# Fitting a nanobody to the helical face of a STAS domain

The chemical problem here is to cover a patch of small and medium aliphatic side chains while satisfying the polar groups around it. The target is a STAS domain-containing protein from Alphaproteobacteria. Its helices present leucine, isoleucine and alanine, bordered by charged residues and loops with exposed backbone.

Target sequence: MTVRLVDGVTIVLEGQCEIDDADPLLRHLLAAPHATVDWRLCQGAHTAIIQILLASKAVVHGLPDSIFLQRNVAPLVKKAQD

Starting nanobody: QVQLVESGGGLVQAGGSLRLSCAASGYTSSDRIVGWFRQAPGKEREGVAAMIMRVGLTLYADSVKGRFTISRDKGKNTVYLQMDSLKPEDTATYYCAAMFYYSKRGRYAHWGQGTQVTVSS

A model of the two together, with the target as the first chain:
């Protein structure tokens, strides 16, 4: 699965997270609002995924498995989380 | 404290329409994410539609695309779910939920109490 909630504490993003993954991501954040998002295996993310991470001020763990996400998205998400 | 109250549920014939409302109190920012979720007996709660309020981005489950529309009243803190072409499979308790960020407390999710939607064949 591209989006999973593990033990109620970590939301894992893996592979290519597309627009259809936005619903499970949002659902997990609402169920576990203090969960961290582990995106170390995330190779891509639709704009909707990125907007959810920014708007929720998600606390992310690690760096994504994508040069584009590392350079262009991760700094924004990490700033927003505080 | 923020409270969410759903309304607009009821009994409707297949093919009919209902409009659900989610009214928020306690002053919520438009910088939040608001979603509609539903739960049928014996099933897990599933997402139906959501809006990222700041940018107006809307998201829909595949099962409701083209039939349901999420919207908001910009002058009031109310989010709507217009449900058209209803099917018996849409029968569920519908919940609204909102994620807020409090600068000193972090992220909080608030859930409504739910409103029952029953679609008869």
């Amino acid at each position: 699965m591209t989006v999973r909630l593990v033990d109620g504490v970590t939301i894992v993003l893996e592979g290519q997270c597309e627009i259809d993954d936005a619903d499970p991501l949002l659902r997990h954040l609402l169920a576990a609002p203090h969960a961290t998002v582990d995106w170390r295996l995330c190779q891509g993310a639709h704009t909707a995924i990125i907007q959810i991470l920014l708007a929720s001020k998600a606390v992310v763990h690690g760096l994504p498995d994508s040069i584009f996400l590392q350079r262009n998205v991760a700094p924004l998400v990490k700033k927003a989380q505080d | 404290q923020v409270q969410l109250v759903e309304s607009g549920g009821g009994l409707v014939q297949a093919g009919g329409s209902l409009r659900l409302s989610c009214a928020a109190s306690g002053y919520t920012s438009s910088d939040r994410i608001v979603g509609w979720f539903r739960q049928a007996p014996g099933k897990e709660r599933e997402g139906v539609a959501a809006m990222i309020m700041r940018v107006g981005l809307t998201l829909y489950a595949d099962s409701v695309k083209g039939r349901f529309t999420i919207s908001r009243d910009k002058g009031k803190n109310t989010v709507y779910l217009q449900m058209d072409s209803l099917k018996p499979e849409d029968t569920a308790t519908y919940y609204c939920a909102a994620m807020f960020y409090y600068s000193k407390r972090g992220r909080y999710a608030h859930w409504g109490q739910g409103t029952q939607v029953t679609v008869s064949s």

The structures are computed, and so is every verdict on whether binding rises, falls or holds; nothing is measured. Numbering runs sequentially along each chain and follows no antibody scheme.

At the start, binder I33, F37, A97, M99, A109 and W111 lie over target L26, L29, L30 and their neighbours. CDR2 meets target A22, A48, Q51 and I52, while CDR3 reaches the loops around target P33 and K57. Each candidate is built on the running best, and all substitutions are in the binder.

## K104->G/R105->G

In CDR3, K104 has no persistent partner and R105 only grazes target H34. With both replaced, predicted binding stays about where it was.

Neither glycine engages the target, and these two positive charges appear to contribute little in the starting pose. The starting design remains the running best.

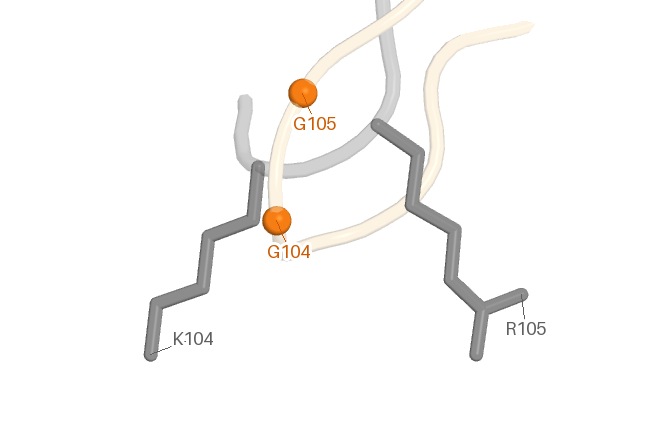
K104->G/R105->G, with no target residue near enough to draw; close-ups show old side chains in gray, new ones in orange and target residues in blue. Here and below, any dashes link polar atoms that lie close in one sampled model; only those that persist from model to model count as bonds in the text.

## A97->V/Y101->R/R107->Q

All three sit in CDR3. A97 rests on target L30 and Y101 on target K57, while R107 hydrogen-bonds to the target backbone at P33, A35 and K57. This candidate's predicted affinity is lower than that of the running best.

It has no reliable docked arrangement. Crowding at L30, an arginine beside K57 and lost hydrogen bonds are all possible causes. The set is dropped.

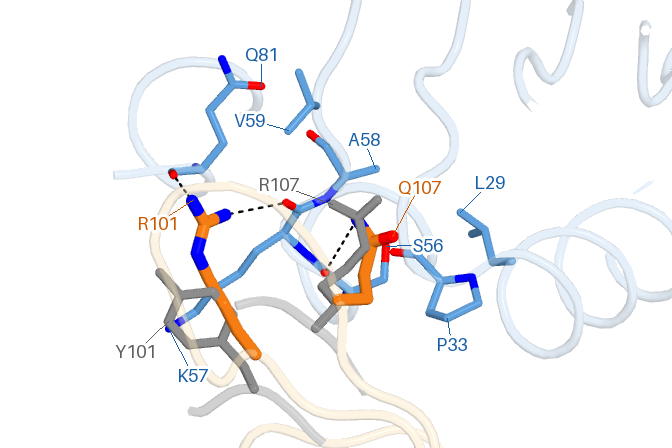
Y101->R and R107->Q near target P33, S56, K57 and Q81.

## Y108->E

Y108 of CDR3 just brushes target P33. The glutamate version should bind about as avidly as the running best.

Glutamate brushes P33 too, and a backbone hydrogen bond appears between framework G47 and target D23. Position 108 seems too peripheral for ring versus charge to matter much. The running best is unchanged.

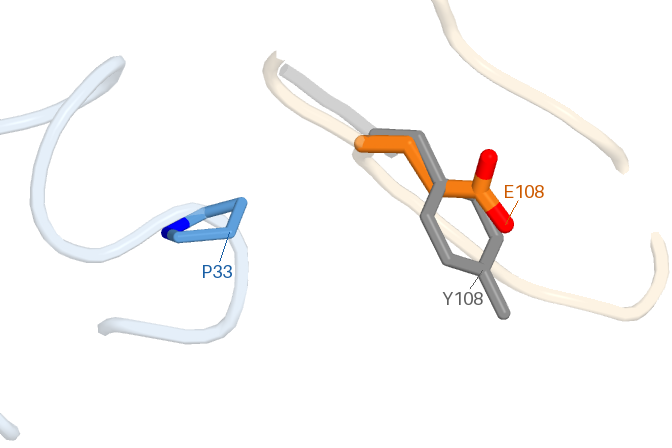
Y108->E beside target P33.

## Y101->V/G106->R

Within CDR3, Y101 leans on target K57 and G106 has no regular contact. For this pair, computed binding goes up.

V101 touches both S56 and K57 of the target, whereas R106 finds no lasting partner. Binder K104 reaches target Q81, and the G47 bond to target D23 appears. Binder R107 trades its A35 bond and S56 packing for packing against H34, and M99 leaves target L30. A compact valine may seat the loop better, although arginine could also help by restricting a flexible glycine position. Both are carried forward as the running best.

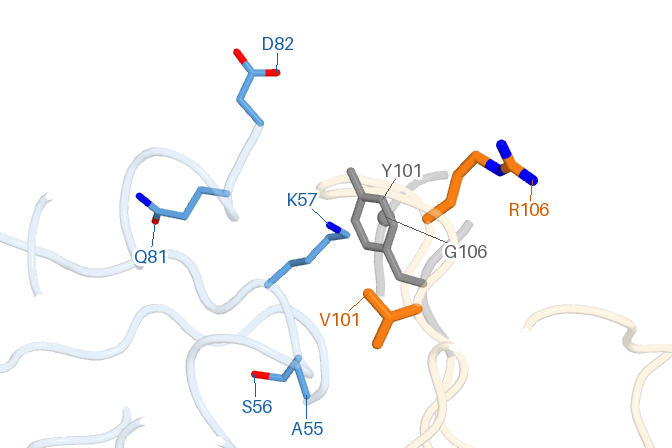
Y101->V/G106->R with target A55, S56, K57, Q81 and D82.

## I33->S/F100->L

I33 of CDR1 sits against target L26, A55 and S56, and F100 of CDR3 makes no sustained contact. The candidate's modelled affinity falls far below that of the running best.

Its placement on the target is uncertain. Serine would leave a nonpolar patch poorly covered, but F100 might also support the loop from within. Neither substitution is kept.

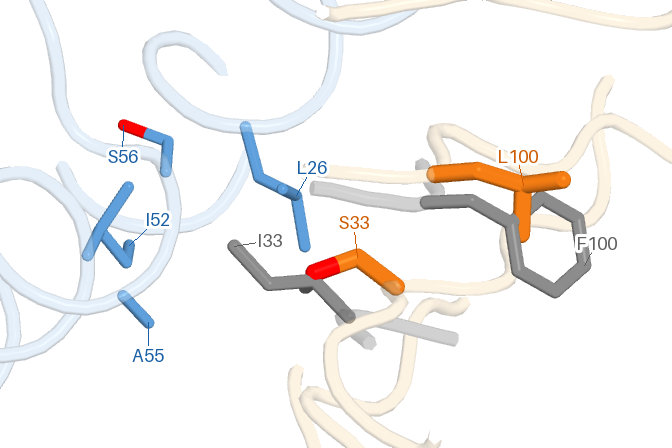
I33->S/F100->L with target L26, I52, A55 and S56.

## S103->G

S103 of CDR3 lies at the edge of contact with target K57. With glycine here, the binder is expected to hold the target less avidly.

G103 has no stable contact, and its neighbours shift. Binder K104 leaves target Q81 and R107 leaves H34, while R105 gains target V59 and M99 regains L30. The cost probably reflects how this particular loop rearranges. Serine stays in the running best.

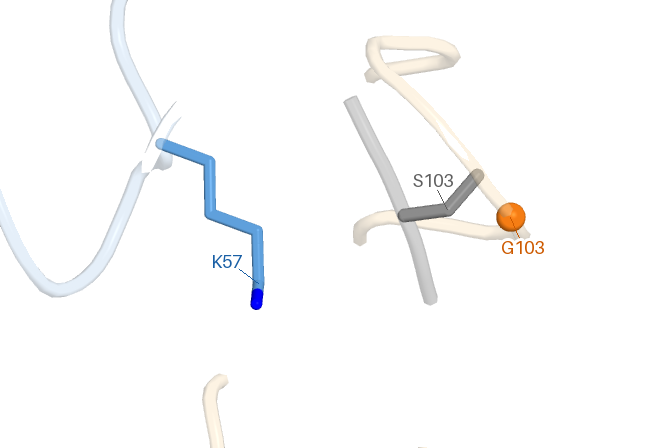
S103->G next to target K57.

## A109->Y

A109 of CDR3 tucks its methyl against target L30 and P33. With tyrosine, predicted binding drops steeply.

No convincing complex emerges. The likely explanation is steric, since a gap that suits a methyl leaves little room for a phenol ring. Alanine is retained.

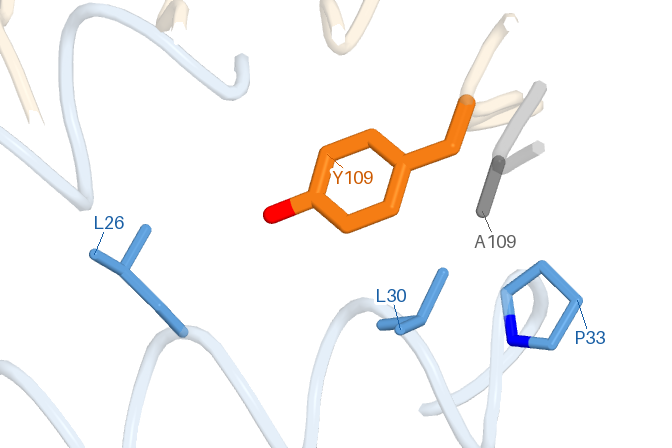
A109->Y facing target L26, L30 and P33.

## I33->W/A97->Q/V101->N

Binder I33 covers target L26, A55 and S56, A97 meets L30, and V101 meets S56 and K57. Affinity is computed to be much lower than for the running best.

The binding mode is unresolved. A bulky indole and two amides replace compact nonpolar groups, and any of them could spoil the fit. All three are discarded.

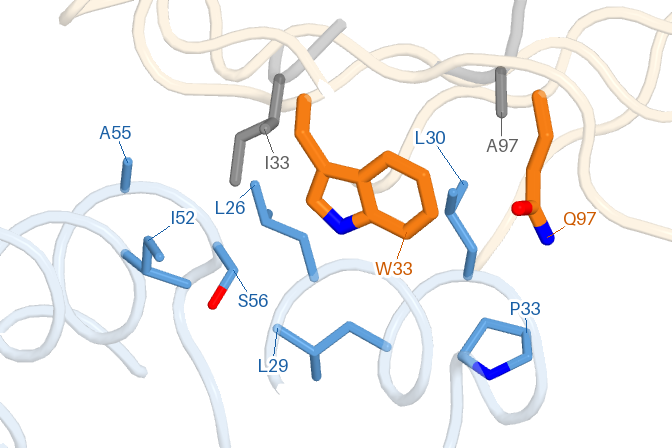
I33->W and A97->Q among target L26, L29, L30, I52 and A55.

## I33->A

This trims the CDR1 side chain that spans target L26, A55 and S56. The binder should bind far less avidly than the running best.

It no longer docks convincingly, and here position 33 alone is responsible. Alanine is still nonpolar, so isoleucine's volume and shape seem to be what counts. I33 stays.

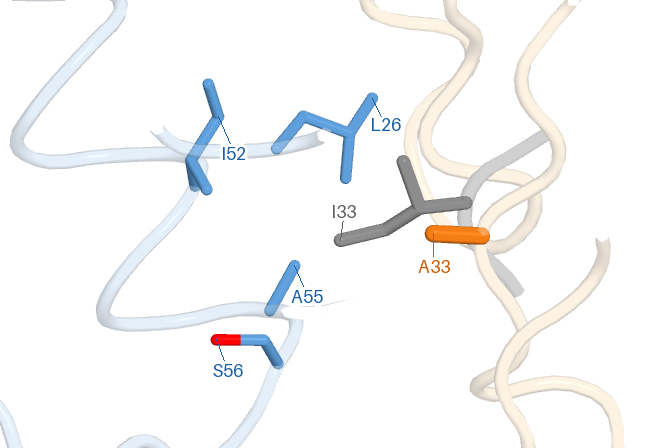
I33->A over target L26, I52, A55 and S56.

## I33->H/A109->F

Rings replace both I33, on target L26, A55 and S56, and A109, on target L30 and P33. Predicted binding goes down sharply.

No trustworthy pose is found. Histidine brings a flat, polar group to an aliphatic surface, and phenylalanine may crowd position 109 as tyrosine seems to. Their effects cannot be separated, and neither is adopted.

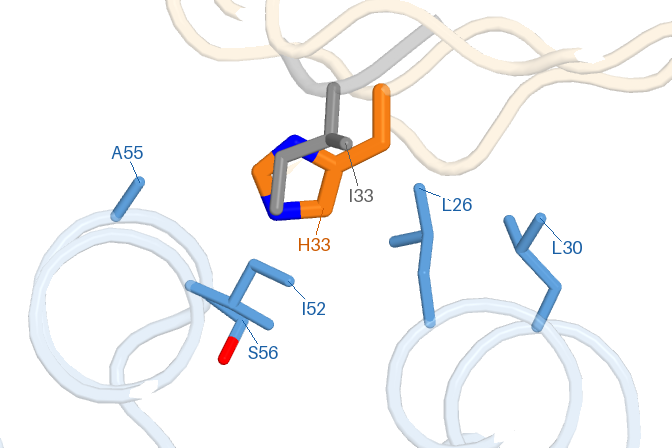
I33->H with target L26, L30, I52, A55 and S56.

## L57->T/S103->Q/R107->N

L57 of CDR2 contacts target A48 and Q51, and binder S103 skims K57. R107 now hydrogen-bonds to the target backbone at P33, S56 and K57, and binds H34 through its own backbone. The candidate's expected affinity is far lower than that of the running best.

The model cannot place it with confidence. Shortening L57 may cost nonpolar cover, but with CDR3 changing too, the cause stays open. The set is dropped.

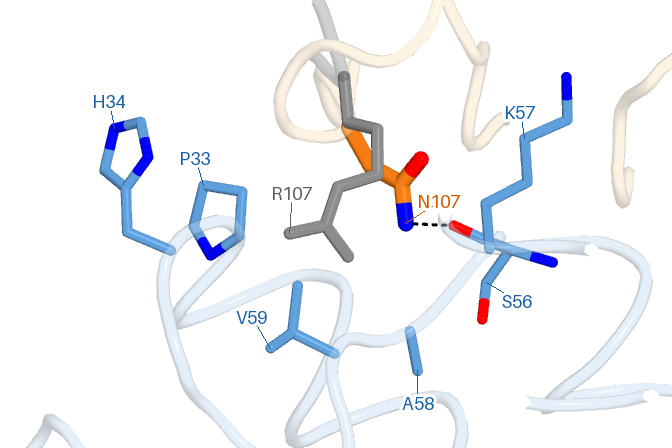
R107->N near target P33, H34, S56 and K57.

## I52->Y

The binder's I52, in CDR2, lies against the target's Q51 and I52. The tyrosine version should bind much less avidly.

Its docking is unreliable. A long, rigid ring probably cannot nestle against this helix as a branched aliphatic chain does. Isoleucine remains.

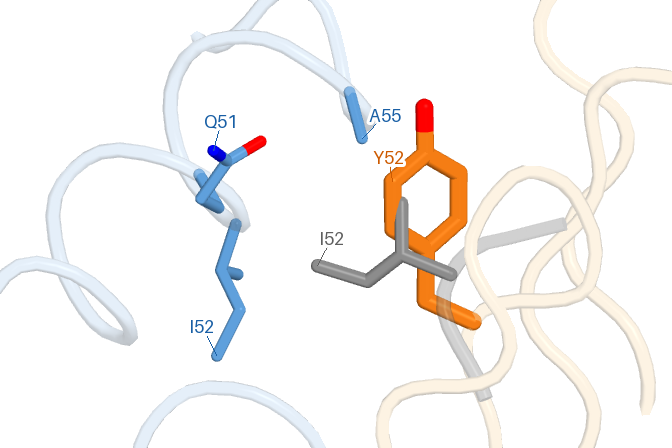
Binder I52->Y against target Q51, I52 and A55.

## R107->S/A109->M

Binder R107 bridges the target loops at P33–H34 and S56–K57, and A109 touches target L30 and P33. Computed binding falls a long way.

No well-defined complex results. Methionine fits the pattern of oversized residues at 109, though serine may also be too short to bridge the loops. The running best stands.

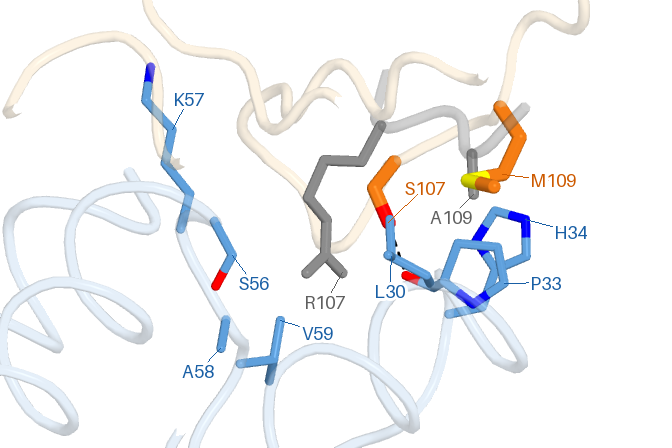
R107->S/A109->M with target L30, P33, H34, S56 and K57.

## M99->L

M99 of CDR3 contacts target L29, P33 and S56. The leucine candidate's predicted affinity is higher than that of the running best.

Of those partners, L99 keeps only S56. Framework F37 gains target L26, and binder R107 loses its bond to the K57 backbone. These contacts do not readily explain the gain; perhaps the less flexible leucine costs less to immobilize. This becomes the running best.

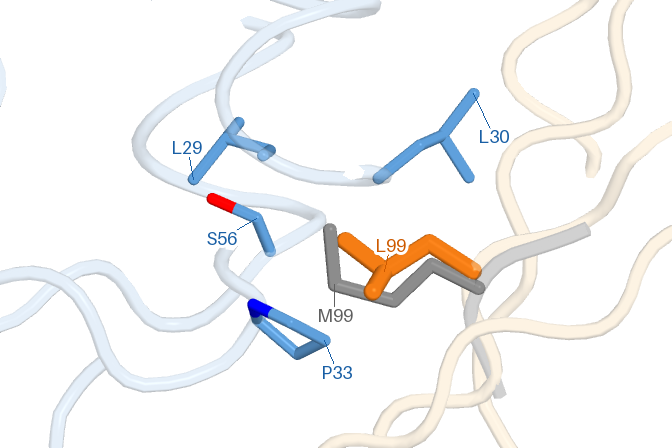
M99->L with target L29, L30, P33 and S56.

## S103->G/R107->N/Y108->E

In CDR3, S103 grazes target K57 and D82, and Y108 grazes P33. R107 lies on P33, hydrogen-bonds to its backbone and makes a main-chain bond to target H34. The candidate should bind more avidly than the running best.

N107 keeps the H34 bond and hydrogen-bonds to the target's S56 backbone, while G103 and E108 stay marginal. Binder L99 gains target L29, and binder I52 gains A55. Binder I33 swaps target I52 for S56, and K104 leaves Q81.

Earlier, S103->G alone was unfavourable, Y108->E was neutral, and R107->N belonged to an unfavourable set. The benefit therefore seems to depend on the combination, or on the L99 background. All three are carried forward.

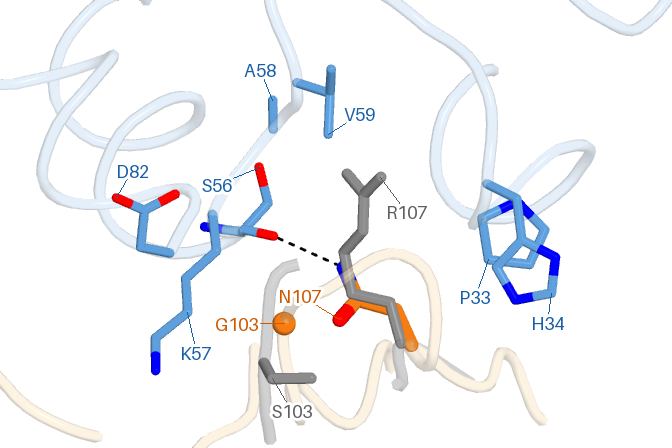
S103->G and R107->N near target P33, H34, S56, K57 and D82.

## L59->F

L59 of CDR2 now rests on target I52. With phenylalanine, predicted binding is essentially unchanged.

The ring contacts target A48 instead, apparently exchanging one nonpolar contact for a comparable one. Leucine is kept.

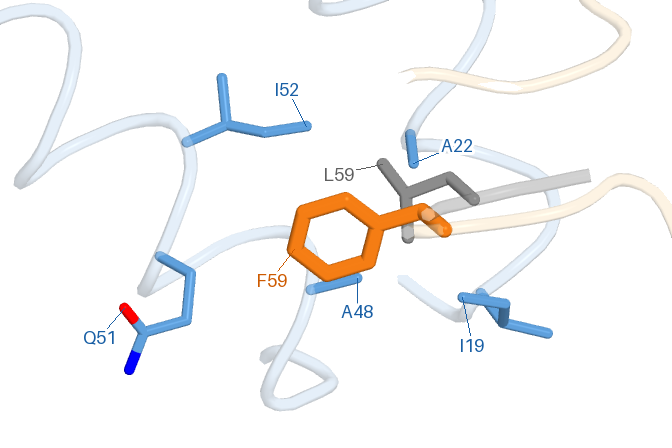
L59->F near target A22, A48, Q51 and I52.

## What the target asks of a binder

The overall best carries M99->L/Y101->V/S103->G/G106->R/R107->N/Y108->E. It is predicted to bind far better than the starting design, with a confidently modelled interface.

Final nanobody: QVQLVESGGGLVQAGGSLRLSCAASGYTSSDRIVGWFRQAPGKEREGVAAMIMRVGLTLYADSVKGRFTISRDKGKNTVYLQMDSLKPEDTATYYCAALFVYGKRRNEAHWGQGTQVTVSS

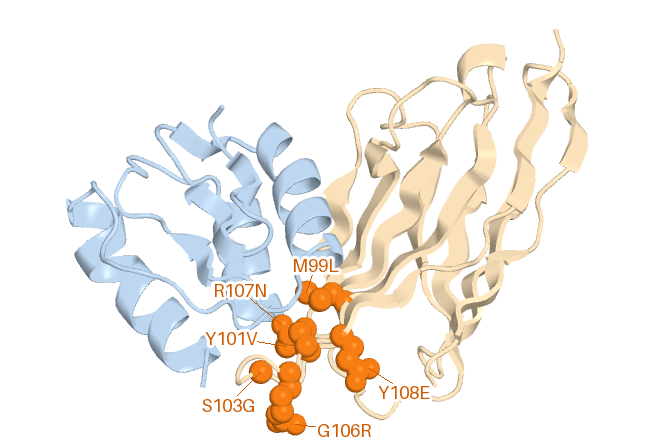
The final complex, with the target in pale blue, the binder in pale orange and side chains that differ from the start as orange spheres.

The predictions favor a closely fitted nonpolar centre. Binder I33 covers target L26, A55 and S56, and binder I52 lies on target Q51, I52 and A55; branched aliphatic chains suit both. Target L30 is enclosed by the small A97 and A109 and the aromatic F37 and W111, the latter two never varied. Leucine is preferred to methionine at binder 99, and valine at 101 fits along target A55–K57.

At the rim, the favoured design offers hydrogen bonds: N107 to target H34 and S56, R105 to H34 and T36, and G47 to D23. Binder 59 and 108 tolerate the alternatives tried, and the like-charge approach of binder D62 to target D20 remains untested.

The predictions argue against shrinking binder I33 or putting tyrosine at 52 or 109, and every candidate that enlarges A97 or A109 fares worse, though mostly alongside other substitutions. Changes at 103 and 107 are best judged together with the rest of CDR3.